A binder for this bacterial acetyltransferase (GNAT) domain-containing protein faces a mixed chemical problem. The site presents a strand edge whose backbone needs hydrogen-bond partners, aromatic rings that water solvates poorly, and polar and acidic groups that are costly to bury unpaired. An 87-residue minibinder has to accommodate all of them on one surface. The structures and binding effects described here are computed predictions, and experiments might show otherwise.

Target sequence: MLDAASLCITAWDGDRLVGVARSLTDFAYCCYLSDLAVDVDYQKDGVGRQLLEQTRESIGAECSLILLSAPEAMGYYPKVGFEQAENAFVMKRER

Starting binder: MKRYKHFKSEEGDLYILLDDEKKRLIKVYEIKGIYIVIISNPDDPEKLAERFIKRAKENGFDKLDFTYIDGDLEAKLEKLIEEEVEQ

Co-folded model of the target and the binder:
């Protein structure tokens, strides 16, 4: 039985944490990106793209990177290389 | 025990740390004063590390150096490990 692994990627400017990307992945088939956050003072500096690029590099070219976007970010993810999936289904949590 | 590899390029440094007791693989890039820290705990850390090293060489990190990590970076890694456990 394969166990899912956590993948945590952080970006630092000196001692200041300026970005984080947290995922669950098997490093082979799929990677679910659960959190992506960038310090507001750094949102023009490409930190988000770098976190995503390092996520992609960590999981490998044959591993799919999957997320559920916040409504405000629906325009962002296509700009950084995501395709919107038309065949996704969600069984939402009950509580 | 922890096993450590350090690779160099013209633009920065790459560190790979295997923590055998916790089955963790930590990868750290230090480029132009920015640290990117990747913490993962795959089922087979050695196999994943081999993939990371191959990719690192493809990206110009091809000079292996077993130098010691400085204390500030070690402290940051310890904080990140503690924060991950608290999740």
């Amino acid at each position: 039985m394969l166990d899912a692994a956590s993948l945590c990627i952080t970006a630092w400017d000196g001692d200041r944490l300026v970005g984080v990307a947290r995922s669950l992945t098997d490093f082979a088939y799929c990677c679910y990106l659960s959190d992506l956050a960038v310090d507001v003072d750094y949102q023009k500096d490409g930190v988000g793209r770098q976190l995503l690029e390092q996520t992609r590099e960590s999981i490998g070219a044959e591993c799919s990177l999957i997320l559920l976007s916040a409504p405000e970010a629906m325009g962002y993810y296509p700009k950084v290389g995501f395709e919107q999936a038309e065949n996704a289904f969600v069984m939402k949590r009950e509580r | 025990m922890k096993r450590y590899k350090h690779f160099k390029s013209e633009e920065g440094d790459l560190y790979i740390l295997l923590d055998d007791e916790k089955k963790r693989l930590i990868k750290v890039y230090e480029i132009k004063g920015i640290y990117i820290v990747i913490i993962s705990n795959p089922d087979d850390p050695e196999k994943l590390a081999e993939r990371f090293i191959k990719r690192a060489k493809e990206n110009g990190f091809d000079k292996l150096d077993f130098t010691y990590i400085d204390g500030d970076l070690e402290a940051k890694l310890e904080k990140l490990i503690e924060e991950e456990v608290e999740q």

At the outset, binder strand 4 pairs with the target's edge strand: the backbones of Tyr35, Val37 and Ile39 hydrogen-bond to target Trp12, Thr10 and Cys8, respectively. Binder strand 3 and helix 1 meet a target helix, while binder helix 2 lies by target Trp12 and Asp15. Each mutant is made from, and compared with, the parent sequence, meaning the best design so far.

## Mutant 1: I34K and S40F

If I34K and S40F are introduced, binding is predicted to weaken. In the parent's strand 4, Ile34 rests on target Trp12 and Asp13, and Ser40 on target Phe27. The mutant has no reliable bound structure, so contacts cannot show whether the added charge or the added bulk is responsible.

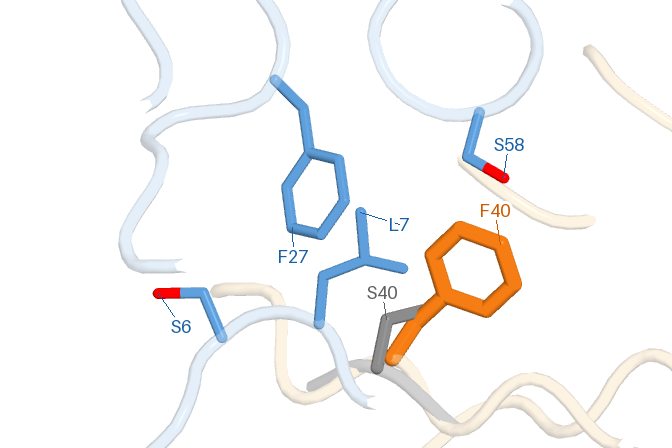
Binder S40F near target Leu7, Phe27 and Ser58, with the old side chain gray, the new one orange and target residues blue. In every panel, a dashed line is a polar contact in that particular model; the text counts only contacts that most of the models share.

## Mutant 2: I36Q and L48F

Against the parent sequence, the I36Q/L48F variant loses heavily on predicted affinity. Binder Ile36 in strand 4 normally meets target Ala11 and Gln54, and Leu48 in helix 1 meets target Phe27. Burying a polar amide at position 36 may be costly, but the mutant's placement is uncertain and either mutation could contribute.

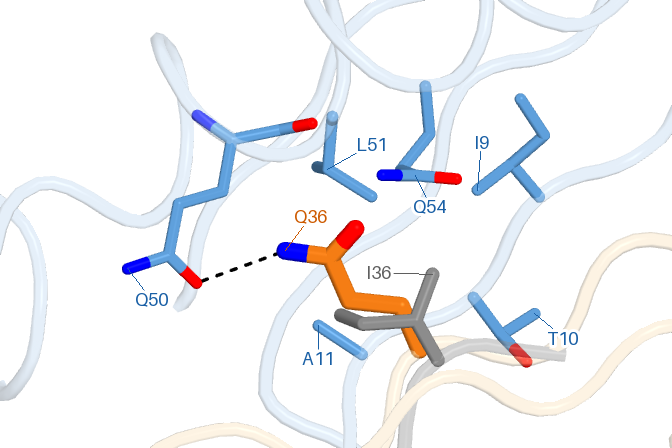
Binder I36Q near target Ala11, Leu51 and Gln54.

## Mutant 3: Y29N and L48M

Calculations indicate that Y29N with L48M disfavors complex formation. The pair removes a strand 3 ring that lies against target Gln54 and puts a more flexible chain in place of the leucine touching target Phe27. Poorer packing is plausible, though no dependable structure emerges to confirm it.

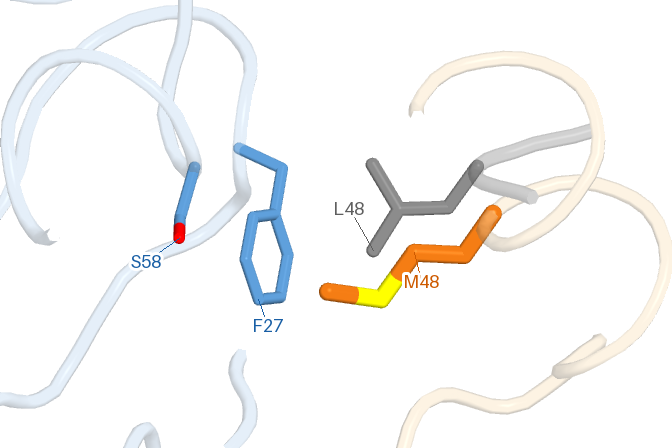
Binder L48M near target Phe27 and Ser58.

## Mutant 4: S40F and K63E

If the binder undergoes S40F and K63E, the complex is expected to form more readily, and both mutations enter the parent sequence. Phe40 contacts target Phe27 as serine did, while loop position 63 has no steady partner before or after. Elsewhere, binder Ile31 reaches target Gln50, and binder Lys79 forms a salt bridge with target Asp15. In exchange, binder Ile39, Asn41 and Pro42 give up their interactions with target Cys8, Ser6 and Phe27. The gain may reflect this redistribution and cannot be assigned to either mutation alone.

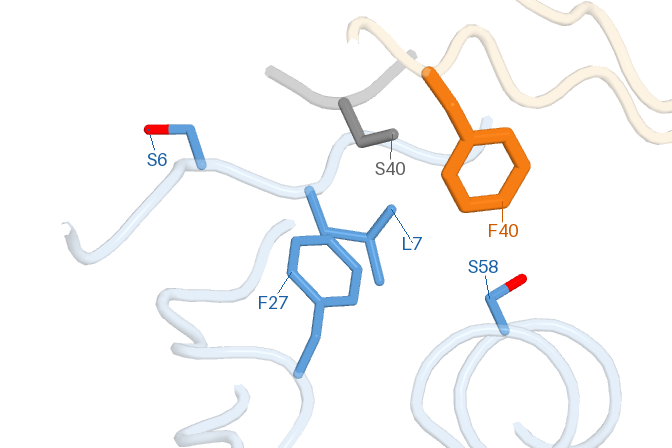
Binder S40F beside target Ser6, Leu7, Phe27 and Ser58.

## Mutant 5: I34F

If I34F is introduced, modelled binding weakens sharply. This single mutation enlarges the strand 4 side chain next to target Trp12 and Asp13. The mutant cannot be placed with confidence, but a reasonable inference is that a rigid ring fits this space less well than branched isoleucine.

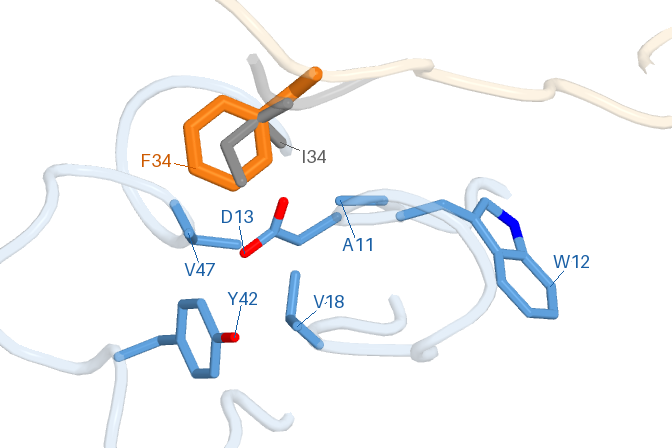
Binder I34F near target Trp12, Asp13 and Tyr42.

## Mutant 6: Y35L and V37Y

The Y35L/V37Y variant loses to the parent sequence on computed affinity. Both positions keep their backbone hydrogen bonds, but Tyr37 lacks valine's packing against target Trp12, and binder Ile36 parts from target Leu51. Side-chain fit thus appears to matter even when the strands remain paired.

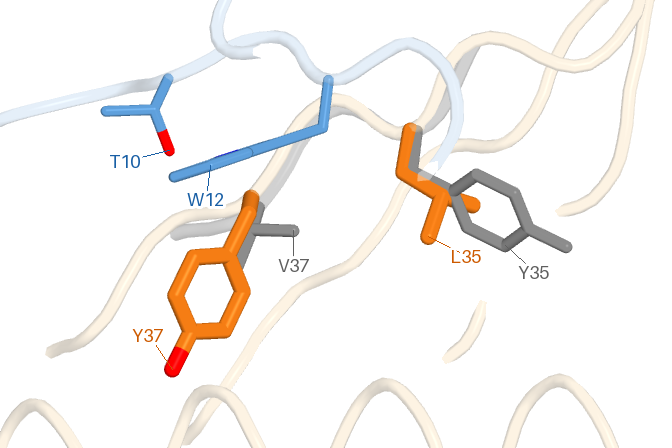
Binder Y35L and V37Y near target Thr10 and Trp12.

## Mutant 7: I31Q and F40Y

Calculations indicate that I31Q with F40Y is roughly neutral toward complex formation, so the parent stays. Gln31 in strand 3 hydrogen-bonds to target Gln50 where isoleucine only packed, and Tyr40 bonds to target Ser58 while still touching Phe27. Binder Tyr29, however, leaves target Gln54. New hydrogen bonds may merely repay the cost of displacing water.

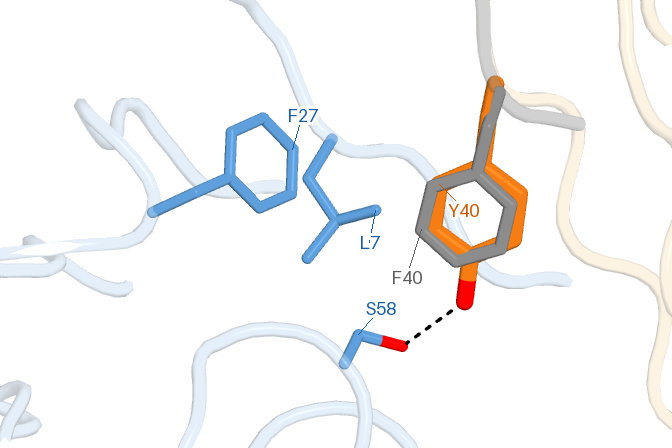
Binder F40Y near target Leu7, Phe27 and Ser58.

## Mutant 8: V37D and R55N

If the binder undergoes V37D and R55N, the complex is predicted to form far less readily. In the parent, Val37 pairs with target Thr10 and touches Trp12, while Arg55 in helix 1 forms a salt bridge with target Glu57. No trustworthy complex results, but aspartate is a poor strand former and asparagine has no charge, so both could hurt.

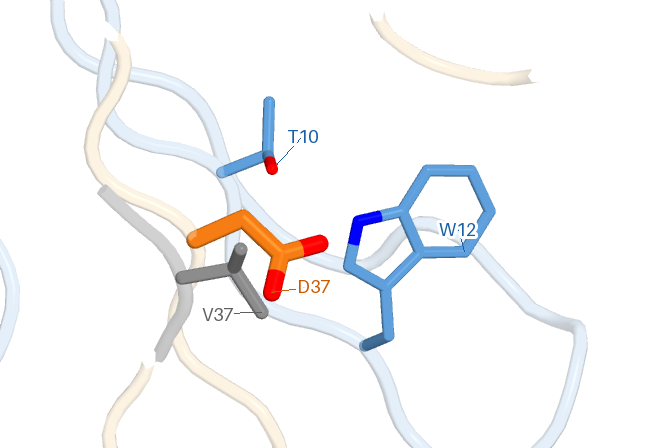
Binder V37D near target Thr10 and Trp12.

## Mutant 9: E84S

If E84S is introduced, predicted binding improves greatly, and the mutation joins the parent sequence. Glu84 in helix 2 lay against target Thr10 and hydrogen-bonded to it. Ser84 bonds to both Thr10 and Trp12 of the target, and the binder's terminal Gln87 settles onto Thr10. A small neutral hydroxyl probably satisfies these partners without the penalty of partly burying a carboxylate.

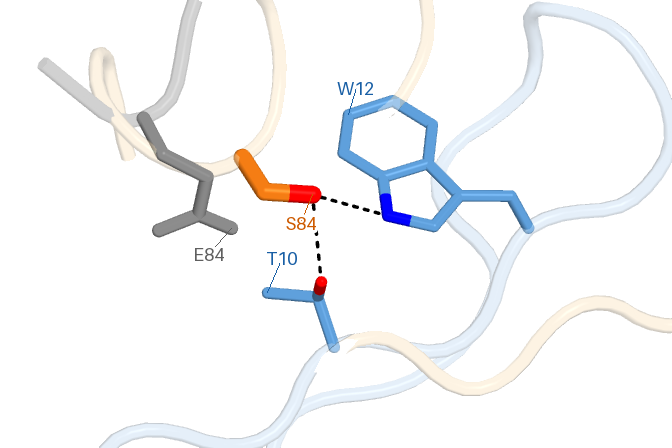
Binder E84S near target Thr10 and Trp12.

## Mutant 10: I34K and E83K

Against the parent sequence, the I34K/E83K variant loses on modelled affinity. Lys34 still touches target Asp13. Lys83 in helix 2 stays against target Trp12 and removes a negative charge from beside target Asp15. These contacts, and others gained along strand 4, do not explain the loss. Suspicion falls on I34K, since mutants 1 and 5 also replace Ile34 and also fare worse.

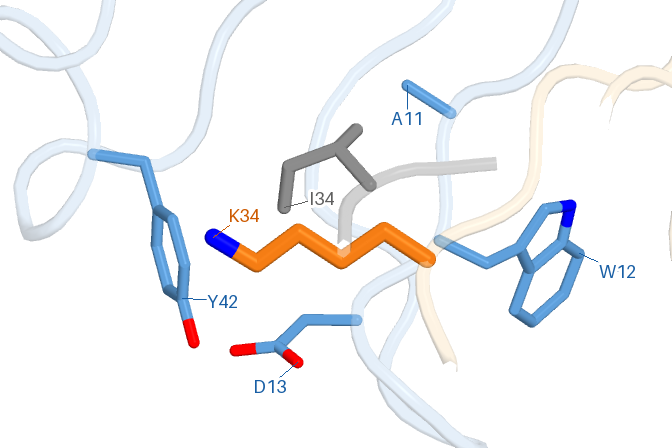
Binder I34K near target Trp12, Asp13 and Tyr42.

## Mutant 11: Y35F and Q87E

By calculation, Y35F with Q87E disfavors complex formation. Phe35 preserves the backbone bond to target Trp12, but Glu87 only grazes target Thr10 and Leu17, whereas glutamine rested on Thr10. The carboxylate may prefer solvent, although the missing tyrosine hydroxyl could also matter.

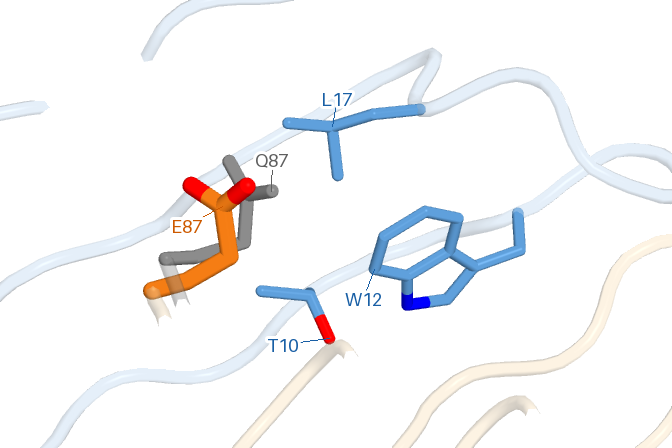
Binder Q87E near target Thr10, Trp12 and Leu17.

## Mutant 12: G33K and F40S

With G33K and F40S, the complex is expected to form about as readily, and the parent is retained. Loop position 33 hardly meets the target either way. Ser40 keeps target Phe27 but loses Leu7 and Ser58, while binder Ile39 regains its backbone bond to target Cys8. Longer strand pairing may offset the missing ring.

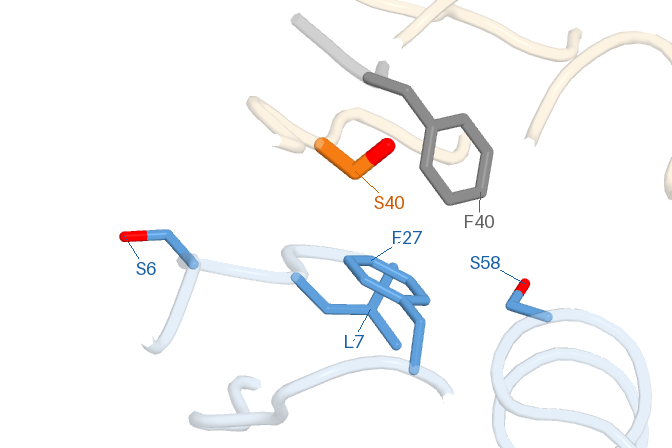
Binder F40S near target Leu7, Phe27 and Ser58.

## Mutant 13: R55V and L80A

If R55V and L80A are introduced, computed binding becomes much weaker. Val55 cannot keep the salt bridge to target Glu57, although binder Lys27 forms one instead. Ala80 in helix 2 still touches target Trp12 but offers less surface. Binder Ser84 also loses its bond to that tryptophan, and binder Gln87 leaves target Thr10. Either disturbed region could account for the decline.

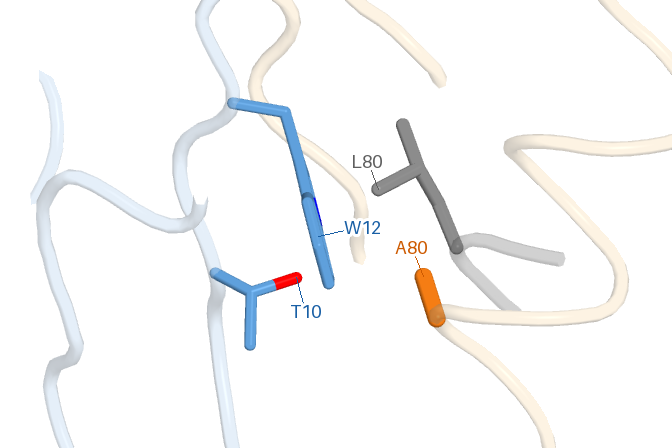
Binder L80A near target Thr10 and Trp12, with the old binder superimposed on the new pose.

## Mutant 14: Y29K and R51E

The Y29K/R51E variant trails the parent sequence in predicted affinity. Lys29 only brushes target Gln54, where tyrosine packed, and position 51 in helix 1 goes from marginal contact to nothing steady. Binder Phe52 and Arg55 also disengage from target Ser58 and Glu57, suggesting that the cost extends beyond the mutated positions despite a new Lys27 bridge to that glutamate.

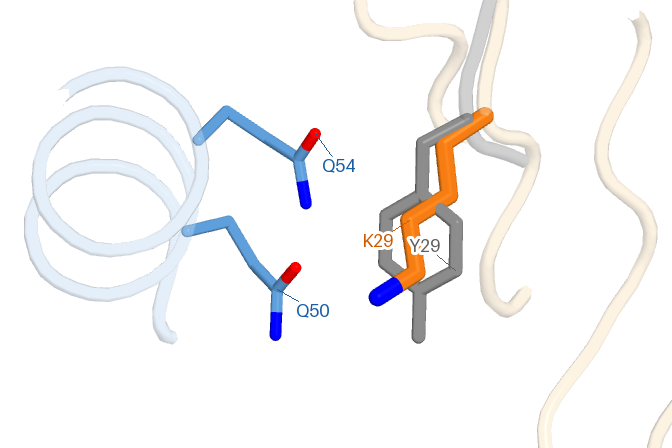
Binder Y29K near target Gln50 and Gln54.

## Mutant 15: F52W and E83T

Calculations indicate that F52W with E83T strongly disfavors complex formation. Trp52 in helix 1 remains on target Ser58 and adds a hydrogen bond to its backbone, while Thr83 relieves the repulsion with target Asp15. However, binder Phe40 shifts from target Ser58 toward Ala5, and binder Asp43 nears the like-charged target Asp3. Crowding by the indole is possible, but the contacts explain so large a loss poorly.

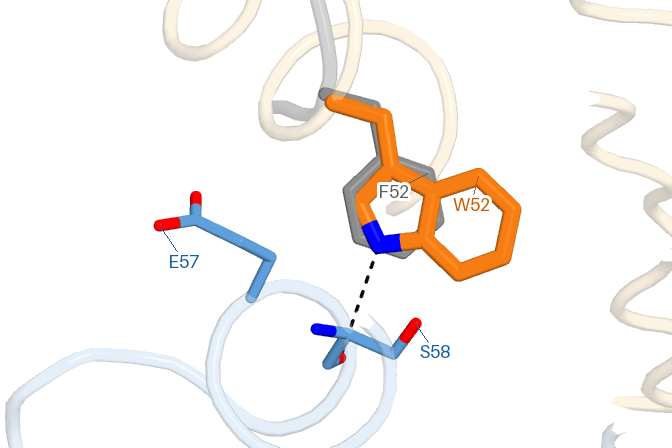
Binder F52W near target Glu57 and Ser58.

## Mutant 16: V37F and I39A

If the binder undergoes V37F and I39A, the modelled complex forms much less readily. Phe37 retains the backbone bond to target Thr10, and position 39 stays marginal. Yet binder Ser84 loses its bonds to target Thr10 and Trp12, and Gln87 its packing. A ring at position 37 may push helix 2 away, though I39A could also destabilize the binder.

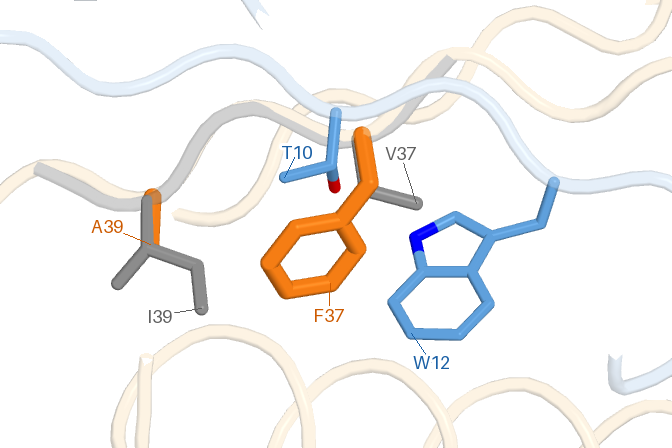
Binder V37F and I39A with target Thr10 and Trp12.

## Mutant 17: Y29H and I38W

Introducing Y29H and I38W is predicted to weaken binding severely. The parent's Tyr29 covers target Gln54, and its Ile38 sits against target Ile9 within the paired strands. Tryptophan may be too large there, but without a credible bound arrangement this remains conjecture.

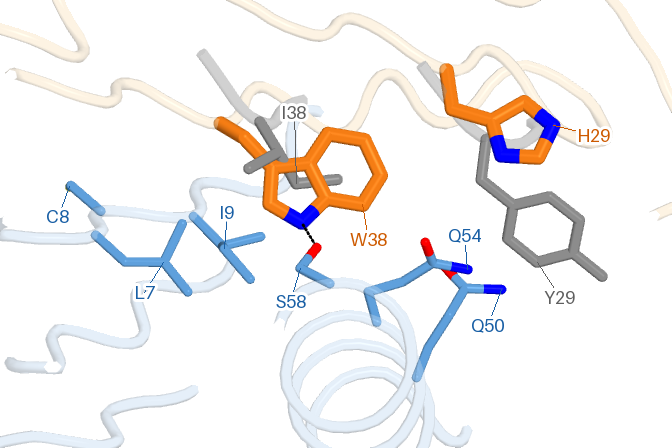
Binder Y29H and I38W near target Ile9, Gln50 and Gln54.

## Mutant 18: F40A and E63K

Against the parent sequence, the F40A/E63K variant roughly ties on computed affinity and is not kept. Ala40 holds target Phe27 but not Leu7 or Ser58, and position 63 still lacks a steady partner. Binder Tyr29 gains hydrogen bonds to target Gln50 and Gln54, and binder Lys27 pairs with target Glu57, perhaps compensating for the smaller side chain.

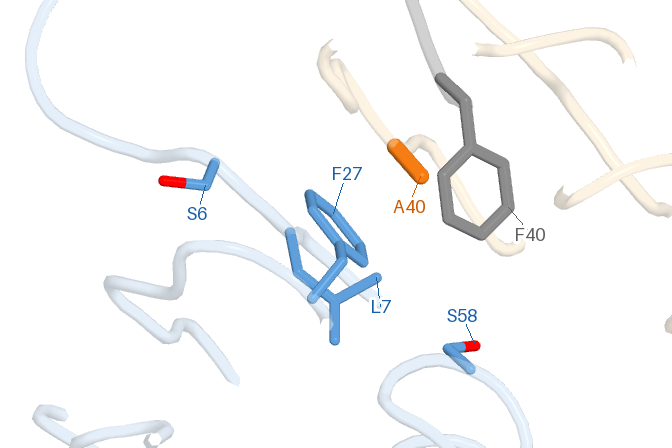
Binder F40A near target Leu7, Phe27 and Ser58.

## Mutant 19: N59K and E83K

Calculations indicate that N59K with E83K favors complex formation, and both are kept. In helix 1, Lys59 replaces asparagine's hydrogen bond to target Glu57 with packing and a salt bridge. Lys83 stays on target Trp12 and, where glutamate faced a like charge, now lies against target Asp15 and bonds to its backbone. Both mutations plausibly improve charge matching, though their shares cannot be separated.

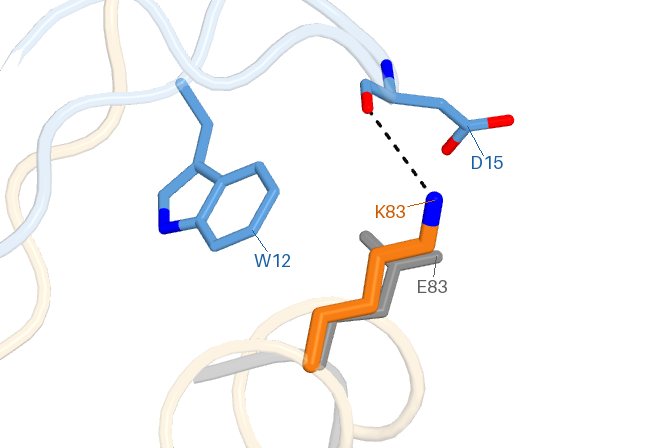
Binder E83K near target Trp12 and Asp15.

## What the target asks of a binder

The best design is mutant 19, which carries S40F, N59K, K63E, E83K and E84S. It has a confidently modelled interface and is predicted to bind far better than the starting binder.

Final binder: MKRYKHFKSEEGDLYILLDDEKKRLIKVYEIKGIYIVIIFNPDDPEKLAERFIKRAKEKGFDELDFTYIDGDLEAKLEKLIEKSVEQ

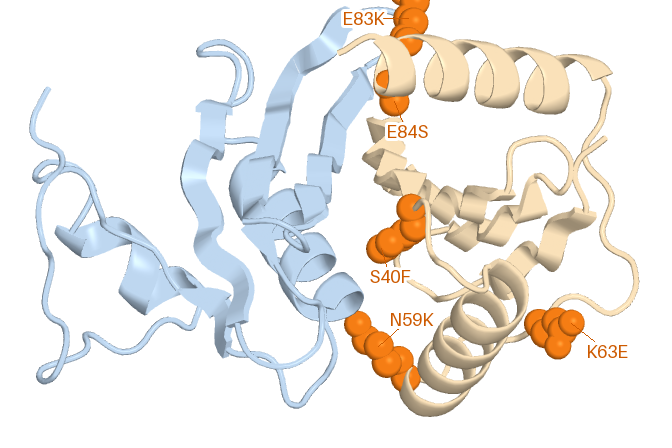
The final complex, with the target pale blue, the binder pale orange and side chains that differ from the start as orange spheres.

The predictions favor a binder strand that pairs through positions 35 and 37 with target Trp12 and Thr10, and that carries compact, branched hydrophobic residues: Ile34, Ile36, Val37 and Ile38. Every mutant placing a ring, an amide or a charge at one of these four positions fares worse, although only I34F is tested alone.

On binder helix 2, the clearest preference is for a small hydroxyl at position 84, within reach of target Thr10 and Trp12, with binder Leu80 and Gln87 packing nearby. The favored design also sets positive charge opposite the target's acids: Arg55 and Lys59 at target Glu57, and Lys79 and Lys83 at target Asp15. Binder Tyr29 and Phe52 cover the target helix, and paired mutations suggest keeping both.

Position 40 appears tolerant, with tyrosine, serine and alanine each matching phenylalanine in double mutants. The predictions chiefly advise against adding bulk or polarity to the core of the paired strand, stripping the charges that face target acids, and disturbing the hydrogen bonds of binder Ser84.